Refining a minibinder against an alphaproteobacterial phosphoesterase

The binder covers a patch of this phosphoesterase where histidine-rich loops are bordered by helices bearing leucines, arginines and a lysine. The binder is a 64-residue miniprotein that meets this surface with its first helix, the following loop and part of its second helix. All structures and effects on binding are computed by a model, and none is measured.

Target sequence: MPNVFFTSDTHFGHESIIRLCERPFESVEAMNEALIDNWNAKISKKDIVFHLGDFSMGTDTPPSVFAKRLNGTIHLIEGNHDQKTIRDHADCFASIHQMKTISVERQKIFLCHYPMREWDHAWRGTWHLFGHVHGRLDSQEHSKSLDVGVDSHGYKPLAFEELQAIMAERQNFPQFAAENSIEP

Starting binder sequence: MLSEDEIEDIVEDIMIIVEIEFGPFASPSDVSPEDLKKIIETYFKEEGLPPSEAEEVERALGLV

Folding the sequences together gives this model.
Amino acid sequence: MPNVFFTSDTHFGHESIIRLCERPFESVEAMNEALIDNWNAKISKKDIVFHLGDFSMGTDTPPSVFAKRLNGTIHLIEGNHDQKTIRDHADCFASIHQMKTISVERQKIFLCHYPMREWDHAWRGTWHLFGHVHGRLDSQEHSKSLDVGVDSHGYKPLAFEELQAIMAERQNFPQFAAENSIEP
Amino acid sequence: MLSEDEIEDIVEDIMIIVEIEFGPFASPSDVSPEDLKKIIETYFKEEGLPPSEAEEVERALGLV
Repeated sequence: MPNVFFTSDTHFGHESIIRLCERPFESVEAMNEALIDNWNAKISKKDIVFHLGDFSMGTDTPPSVFAKRLNGTIHLIEGNHDQKTIRDHADCFASIHQMKTISVERQKIFLCHYPMREWDHAWRGTWHLFGHVHGRLDSQEHSKSLDVGVDSHGYKPLAFEELQAIMAERQNFPQFAAENSIEP
Repeated sequence: MLSEDEIEDIVEDIMIIVEIEFGPFASPSDVSPEDLKKIIETYFKEEGLPPSEAEEVERALGLV
């Protein structure tokens, strides 16, 4: 059985992202190699990866150069900076969607590049995974909603099992009961 | 003179800066023309790009 992994906002080839998001790399080349190494250290060729958008940016290296070096079958959830990649290199991805609900080991997961305030079946335990904000919402996330972008996770993809451990410490979308102190 | 691809890349960087400075759901249209122009000018200085080319990006973002 293939394993399932999640990541987002790799920004392959995007030199400016290092400064803008304070990524700890000395060059775009160092960043690209680290991202590829981290990905391939966890993900095998038979595995499935959901990338939640903003895969690659910049003009120096085509996105296909990065995709060919990455293990696994990649499903893209379109981010706001993916239009050129999709236009010119869509064949790097097994599927491309704007948003999608999947099921892994009977767990429903809503995938969208953007953080949603509320998502379908949230109060029934459906997870929401997103990117876009580069960790800027991490201190505010108390429900089964998580930024899976590389900036929040040591520049590594997340296995489904790692997500299970994280989500086990979180509550479903808030109940309609009166405002209460909710013990973590 | 900037190519279409260069303008697109710069506009995408400006969008990221706006998201960082004004919130994750902000777009350039949510920012005053004055603040957006300052962001573009600062970007050009930091990237070592000719200030004369900033107008091409300003036009792409609807400032002129």

Each step applies replacements to the current lead, the best design so far, and is compared with it. Replaced residues always belong to the binder, and their contact partners to the target.

Step 1 combines Asp9→Ala and Glu19→Asp in the first helix, Phe25→Ile in the loop and Glu46→Gln in the second helix. Asp9 and Glu46 form salt bridges with the target's Lys84 and Arg19, respectively, while Glu19 hydrogen-bonds to Asn80 and Phe25 rests on Pro115. Predicted affinity is lower, and the model cannot place the variant reliably. Removing charges while shrinking other side chains may cost too much, but no single replacement can be blamed.

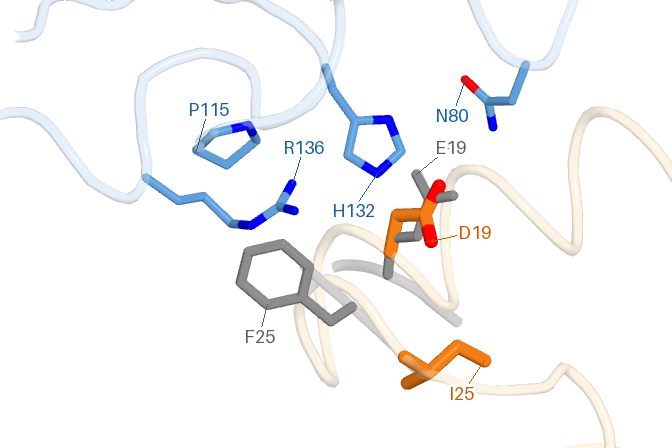
Glu19→Asp and Phe25→Ile near the target's Asn80, Pro115, His132 and Arg136, with old side chains gray, new ones orange and target residues blue. These views use one predicted model apiece and draw its polar contacts as dashes; the text follows the consensus of the predictions, so the two can differ.

Step 2 pairs Asp9→Val, removing the bridge to the target's Lys84, with Tyr43→His, where the second-helix tyrosine only grazes Ser16 and Arg19. Predicted affinity is higher, and this becomes the current lead. Val9 packs on the target's Gly58, His43 hydrogen-bonds to Arg19, and the binder's Asp5 takes over the Lys84 bridge. The design seems to add contacts while keeping a charge pair, though either replacement could be responsible.

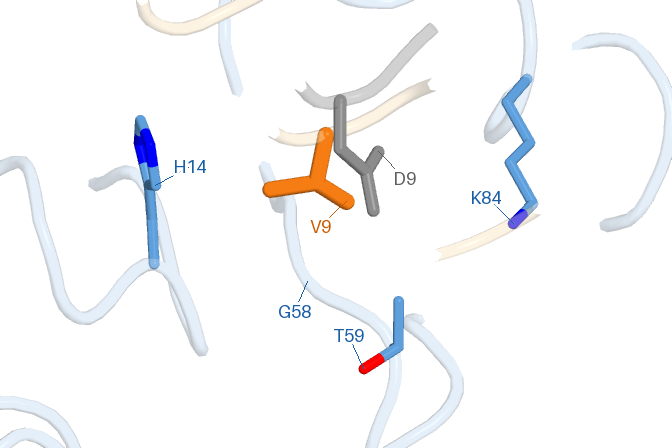
Asp9→Val with the target's His14, Gly58, Thr59 and Lys84.

In step 3, Glu12→Asn shortens a first-helix residue that lies against the target's Met57 and His81 and hydrogen-bonds to the latter. Predicted affinity is about the same, so the lead stands. Asparagine makes the same contacts, suggesting that the negative charge is dispensable.

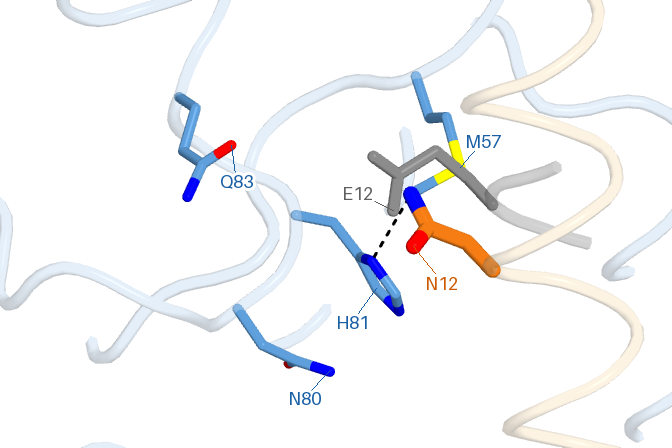
Glu12→Asn with the target's Met57, Asn80, His81 and Gln83.

Step 4 makes Glu8→Gln and Ile20→Glu, both in the first helix. Glu8 brushes the target's Lys84, and Ile20 packs against Arg136. Predicted affinity is much lower, with no dependable binding geometry. A charge at position 20, near the target's Leu20, may be costly, but the two replacements are not separated.

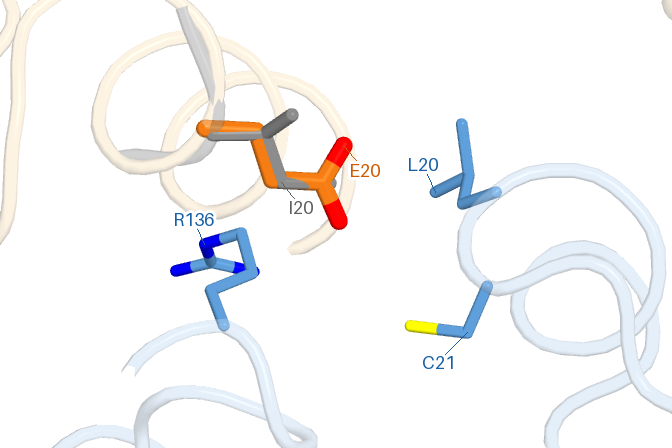
Ile20→Glu, overlaid on the earlier design's pose, with the target's Leu20, Cys21 and Arg136.

Step 5 tests Asp13→Leu, where the first-helix aspartate hydrogen-bonds to the target's His14 and Ser16. The result is a far lower predicted affinity and an uncertain pose. Leucine is similar in size but cannot accept hydrogen bonds, so this polar anchor probably helps locate the helix.

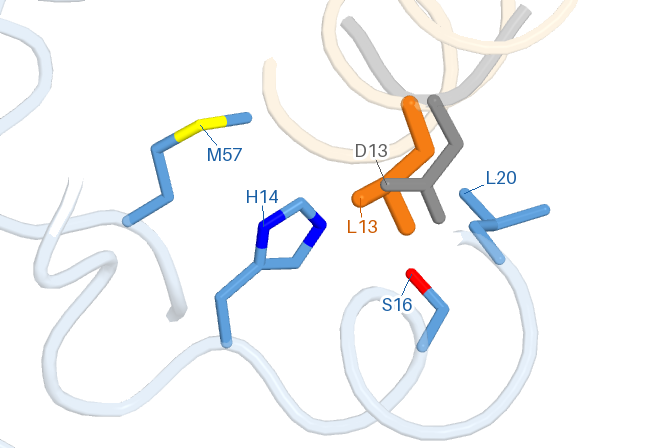
Asp13→Leu, overlaid on the earlier design's pose, with the target's His14, Ser16, Leu20 and Met57.

Step 6 puts Glu12→Phe at the site facing the target's Met57 and His81. Predicted affinity holds roughly level, and the lead is kept. The ring also reaches the target's His11, His14 and Asn80, but the His81 hydrogen bond goes. Elsewhere, the binder's Glu19 gains a salt bridge to Arg136, while Met15 stops packing on His81 and Pro24 loses its backbone hydrogen bond to His132. Gains and losses may cancel.

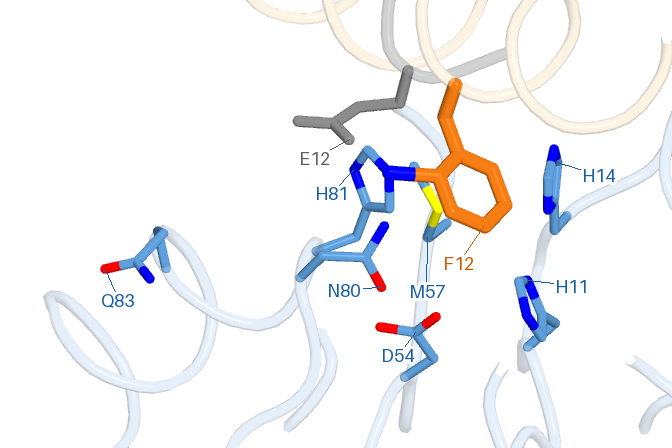
Glu12→Phe with the target's His11, His14, Asp54, Met57, Asn80, His81 and Gln83.

Step 7 is Ile20→Arg, at the residue leaning on the target's Arg136. Predicted affinity comes out lower. The new arginine hydrogen-bonds to the backbone of the target's Leu20 instead, and the binder's Glu19, Met15 and Pro24 contacts change as in step 6. A long, positive side chain probably sits poorly beside another arginine.

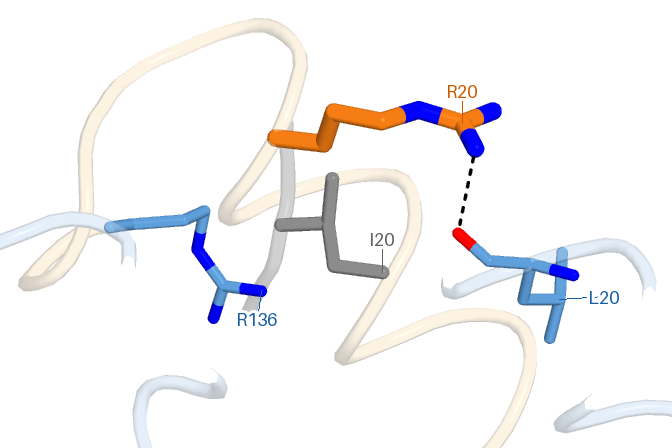
Ile20→Arg with the target's Leu20 and Arg136.

In step 8, Ile16→His alters a first-helix residue nestled against the target's Leu20, Met57 and His81. This variant has lower predicted affinity. Histidine keeps Leu20 and reaches His134 but leaves Met57 and His81. A flat, polar ring likely fills this partly hydrophobic space less well than isoleucine.

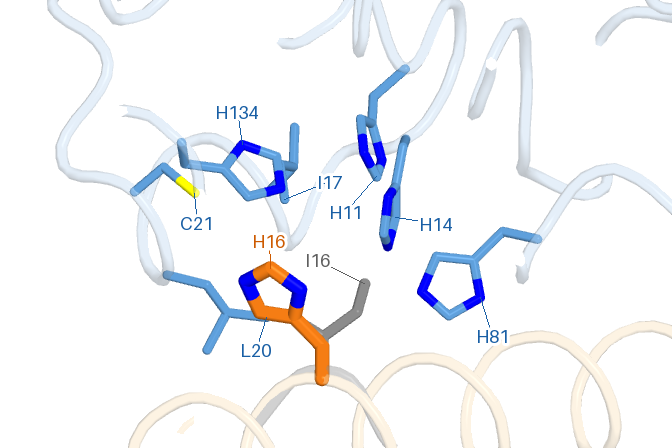
Ile16→His with the target's His11, His14, Ile17, Leu20, Cys21, His81 and His134.

Step 9 introduces Glu19→Met, where glutamate hydrogen-bonds to the target's Asn80 and rests on His132. With higher predicted affinity, the variant becomes the current lead. Methionine packs on His132 and Val133, while the binder's Val9 gains Met57 and Glu12 gains His11. A flexible, nonpolar chain apparently suits this spot, perhaps by sparing a charge the cost of shedding water. The Met15 packing and Pro24 hydrogen bond vanish here too, so neither looks essential.

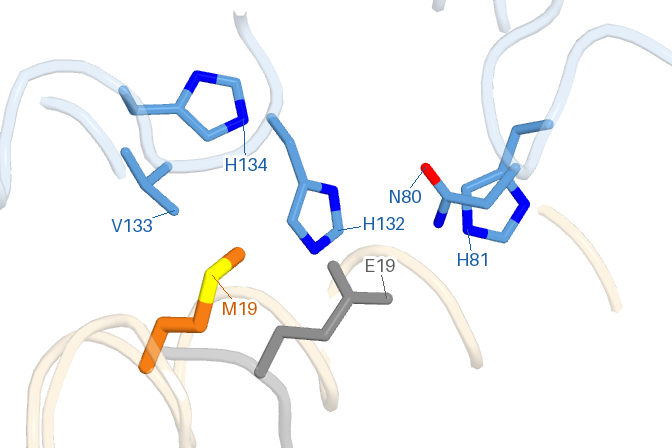
Glu19→Met with the target's Asn80, His81, His132, Val133 and His134.

Step 10 tries Glu46→Tyr, at a residue that both packs and forms a salt bridge with the target's Arg19. Predicted affinity barely moves, and the lead stays. Tyrosine keeps the packing, and the binder's Glu47 still pairs with that arginine, which may make the lost bridge expendable.

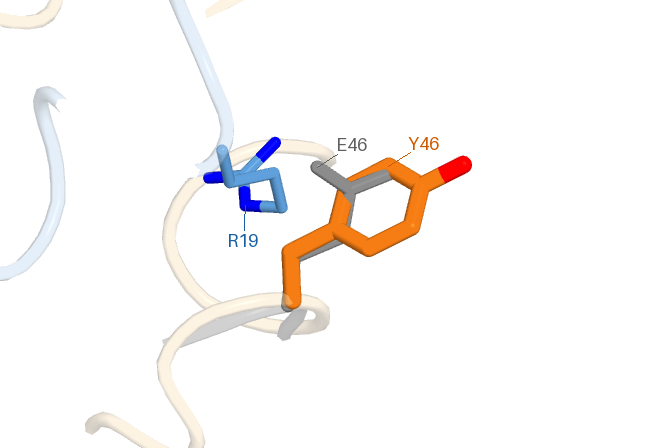
Glu46→Tyr with the target's Arg19.

Step 11 makes Glu8→Asn, where glutamate now only skims the target's Met57, His81 and Gln83. Predicted affinity is essentially unchanged, and the replacement is not kept. Asparagine is just as loosely engaged with Met57 and His81, so little seems gained or lost.

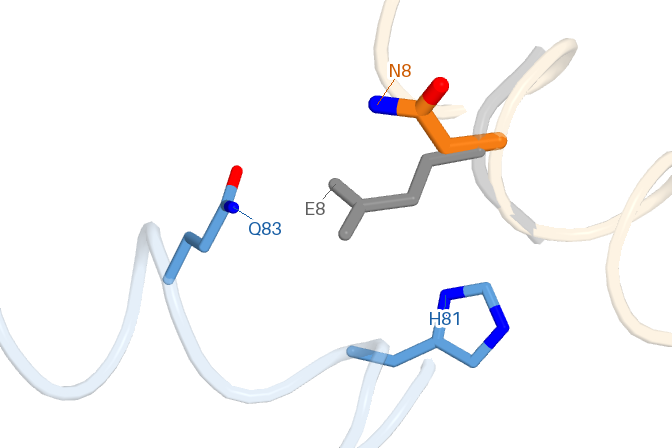
Glu8→Asn with the target's His81 and Gln83.

Step 12 joins Pro24→Trp in the loop with Glu47→Tyr in the second helix. Pro24 sits on the target's Val133, Arg136 and Leu137, and Glu47 forms a salt bridge with Arg19. Predicted affinity is far lower. Tryptophan trades Arg136 for Pro115, and tyrosine merely packs on Ser16 and Arg19. The binder's Phe25 also loses Leu137, and His43 its hydrogen bond. Either a reshaped loop or weaker polar pairing with Arg19 could be the cause.

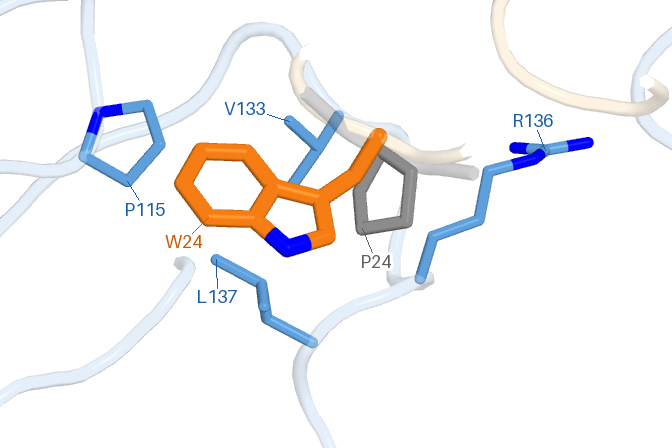
Pro24→Trp with the target's Pro115, Val133, Arg136 and Leu137.

Step 13 applies Ile20→Ala and Glu47→Gln, at the contacts with the target's Arg136 and Arg19, respectively. Predicted affinity is comparable, leaving the lead in place. Alanine hardly reaches Arg136, while glutamine hydrogen-bonds to Arg19. Unless the effects offset each other, position 20 needs little bulk and position 47 can manage with a neutral hydrogen-bond acceptor.

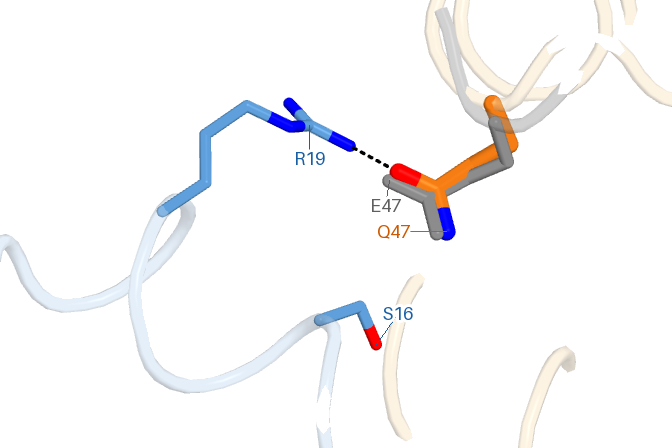
Glu47→Gln with the target's Ser16 and Arg19.

Step 14 brings together Asp5→Lys and Glu12→Trp in the first helix. Asp5 pairs with the target's Lys84. Glu12 packs on His11, Met57 and His81 and hydrogen-bonds to Asn80 and His81, though it lies near the like-charged Asp54. Predicted affinity is lower for the pair. Lys5 turns to the backbone of the target's Thr59, and Trp12 packs on Met57, Asn80 and His81 without hydrogen bonds. Reversing the charge opposite Lys84 is a plausible cause, but tryptophan's bulk may contribute.

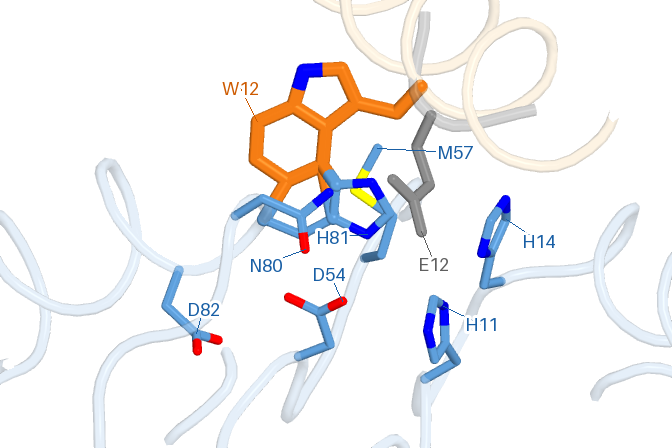
Glu12→Trp with the target's His11, His14, Asp54, Met57, Asn80, His81 and Asp82.

Step 15 comprises Glu6→Asp, Glu8→Tyr and Met15→Phe in the first helix, plus Pro24→Tyr. Glu6 lightly touches the target's Thr59, Glu8 and Met15 graze the His81 area, and Pro24 rests on Val133, Arg136 and Leu137. Together they give lower predicted affinity. Asp6 hydrogen-bonds to Thr59 and Tyr8 packs on Lys84, but Phe15 finds no stable partner and Tyr24 misses Arg136. As in step 12, the binder's Phe25 loses Leu137, hinting that a large ring at position 24 disturbs the loop.

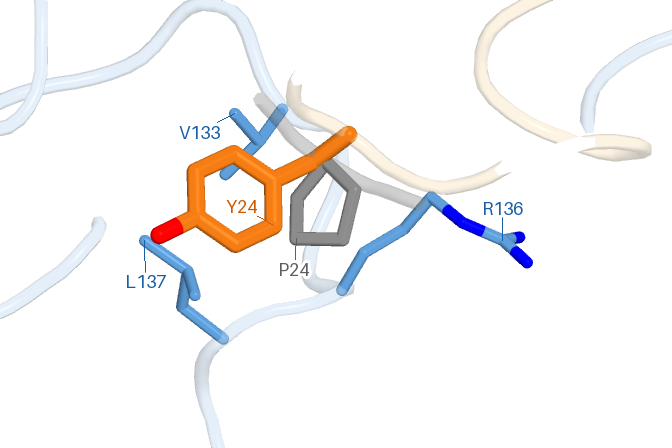
Pro24→Tyr with the target's Val133, Arg136 and Leu137.

Step 16 makes Glu8→Asn, Val11→Thr, Glu12→Asn and Met15→Glu along the first helix. Glu8 and Met15 graze the target's His81, Val11 has no persistent contact, and Glu12 bonds to Asn80 and His81 close to Asp54. Predicted affinity is higher, making this the current lead. Asn8 now hydrogen-bonds with His81, including its backbone, and Glu15 bonds to it too. Thr11 brushes His81, and Asn12 packs on His14, Met57 and His81. The binder's Glu4 gains a salt bridge to the target's Arg87, although His43 loses its bond to Arg19. Neither asparagine helped alone earlier, so the gain may come from the combined polar network or from the other two replacements.

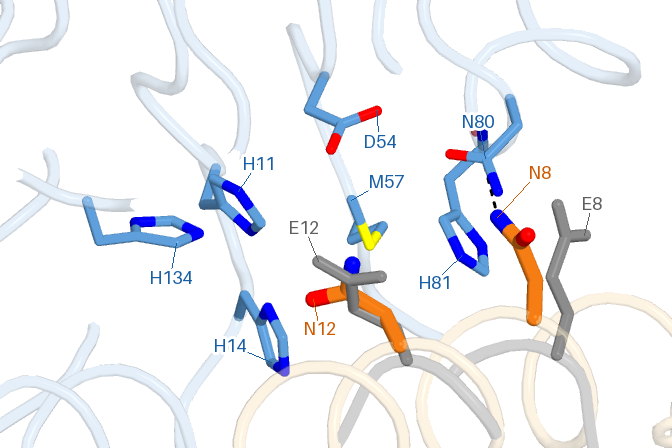
Glu12→Asn and Glu8→Asn with the target's His11, His14, Asp54, Met57, Asn80, His81 and His134.

Step 17 couples Glu15→Tyr with Glu47→Tyr, where the glutamates engage the target's His81 and Arg19, respectively. Predicted affinity is much lower, and no trustworthy pose emerges. Both variants carrying Tyr47 fare badly, which casts suspicion on it, but it is never tested alone.

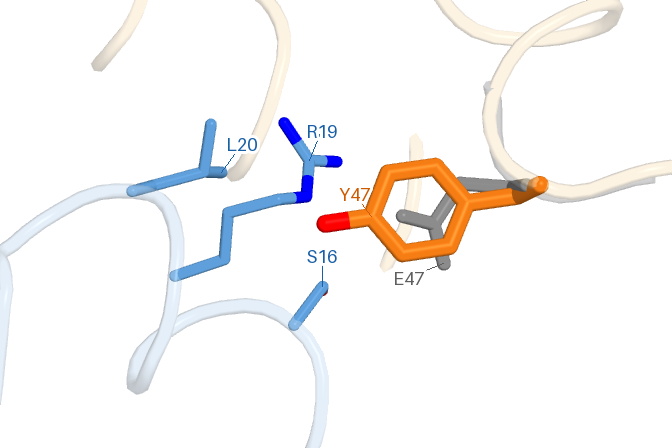
Glu47→Tyr, overlaid on the earlier design's pose, with the target's Ser16, Arg19 and Leu20.

In step 18, Asp5→Phe changes a residue that packs on the target's Thr59 and Lys84 and forms a salt bridge with the lysine. Predicted affinity ends up far lower. The ring only skims Gly58, Thr59 and Lys84, and the binder's Asn12 loses His14. Together with step 14, this suggests that the charge pair secures this end of the helix.

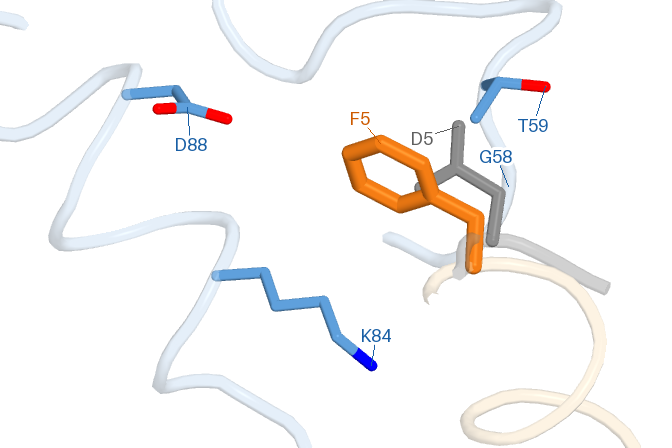
Asp5→Phe with the target's Gly58, Thr59, Lys84 and Asp88.

The best design is that of step 16, carrying Glu8→Asn, Asp9→Val, Val11→Thr, Glu12→Asn, Met15→Glu, Glu19→Met and Tyr43→His. Its predicted affinity is far higher than the starting binder's, and its interface is modelled with confidence.

Final binder sequence: MLSEDEINVITNDIEIIVMIEFGPFASPSDVSPEDLKKIIETHFKEEGLPPSEAEEVERALGLV

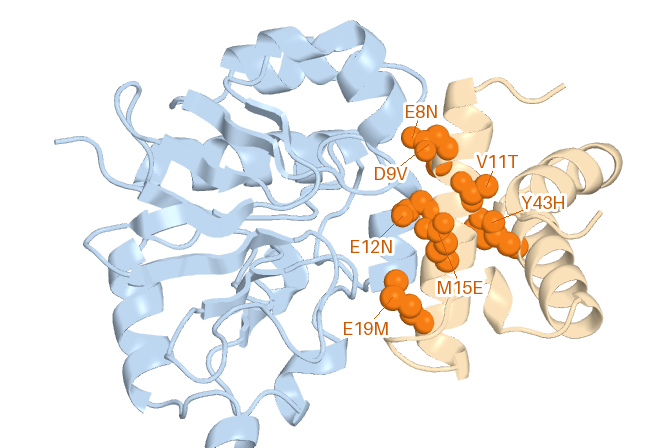
The whole final complex, with the target pale blue, the binder pale orange and side chains that differ from the start as orange spheres.

The predictions favor a first helix held by acidic anchors, with Asp5 opposite the target's Lys84 and Asp13 bonded to its His14 and Ser16. Around the target's His81 they favor the polar set of Asn8, Thr11, Asn12 and Glu15, supported as a group, though position 12 is fairly tolerant. Nonpolar side chains suit the neighboring surfaces: Val9 on the target's Met57 and Gly58, Ile16 by its Cys21 and His134, and Met19 on its His132 and Val133. Pro24 and Phe25 cover the patch around the target's Leu137, while Glu46 and Glu47 pair with its Arg19, where either charge appears individually expendable.

The predictions most clearly disfavor phenylalanine at binder position 5, leucine at 13, histidine at 16 and arginine at 20. On weaker evidence from combined replacements, they also argue against lysine at 5, glutamate at 20 and large aromatic rings at 15, 24 and 47.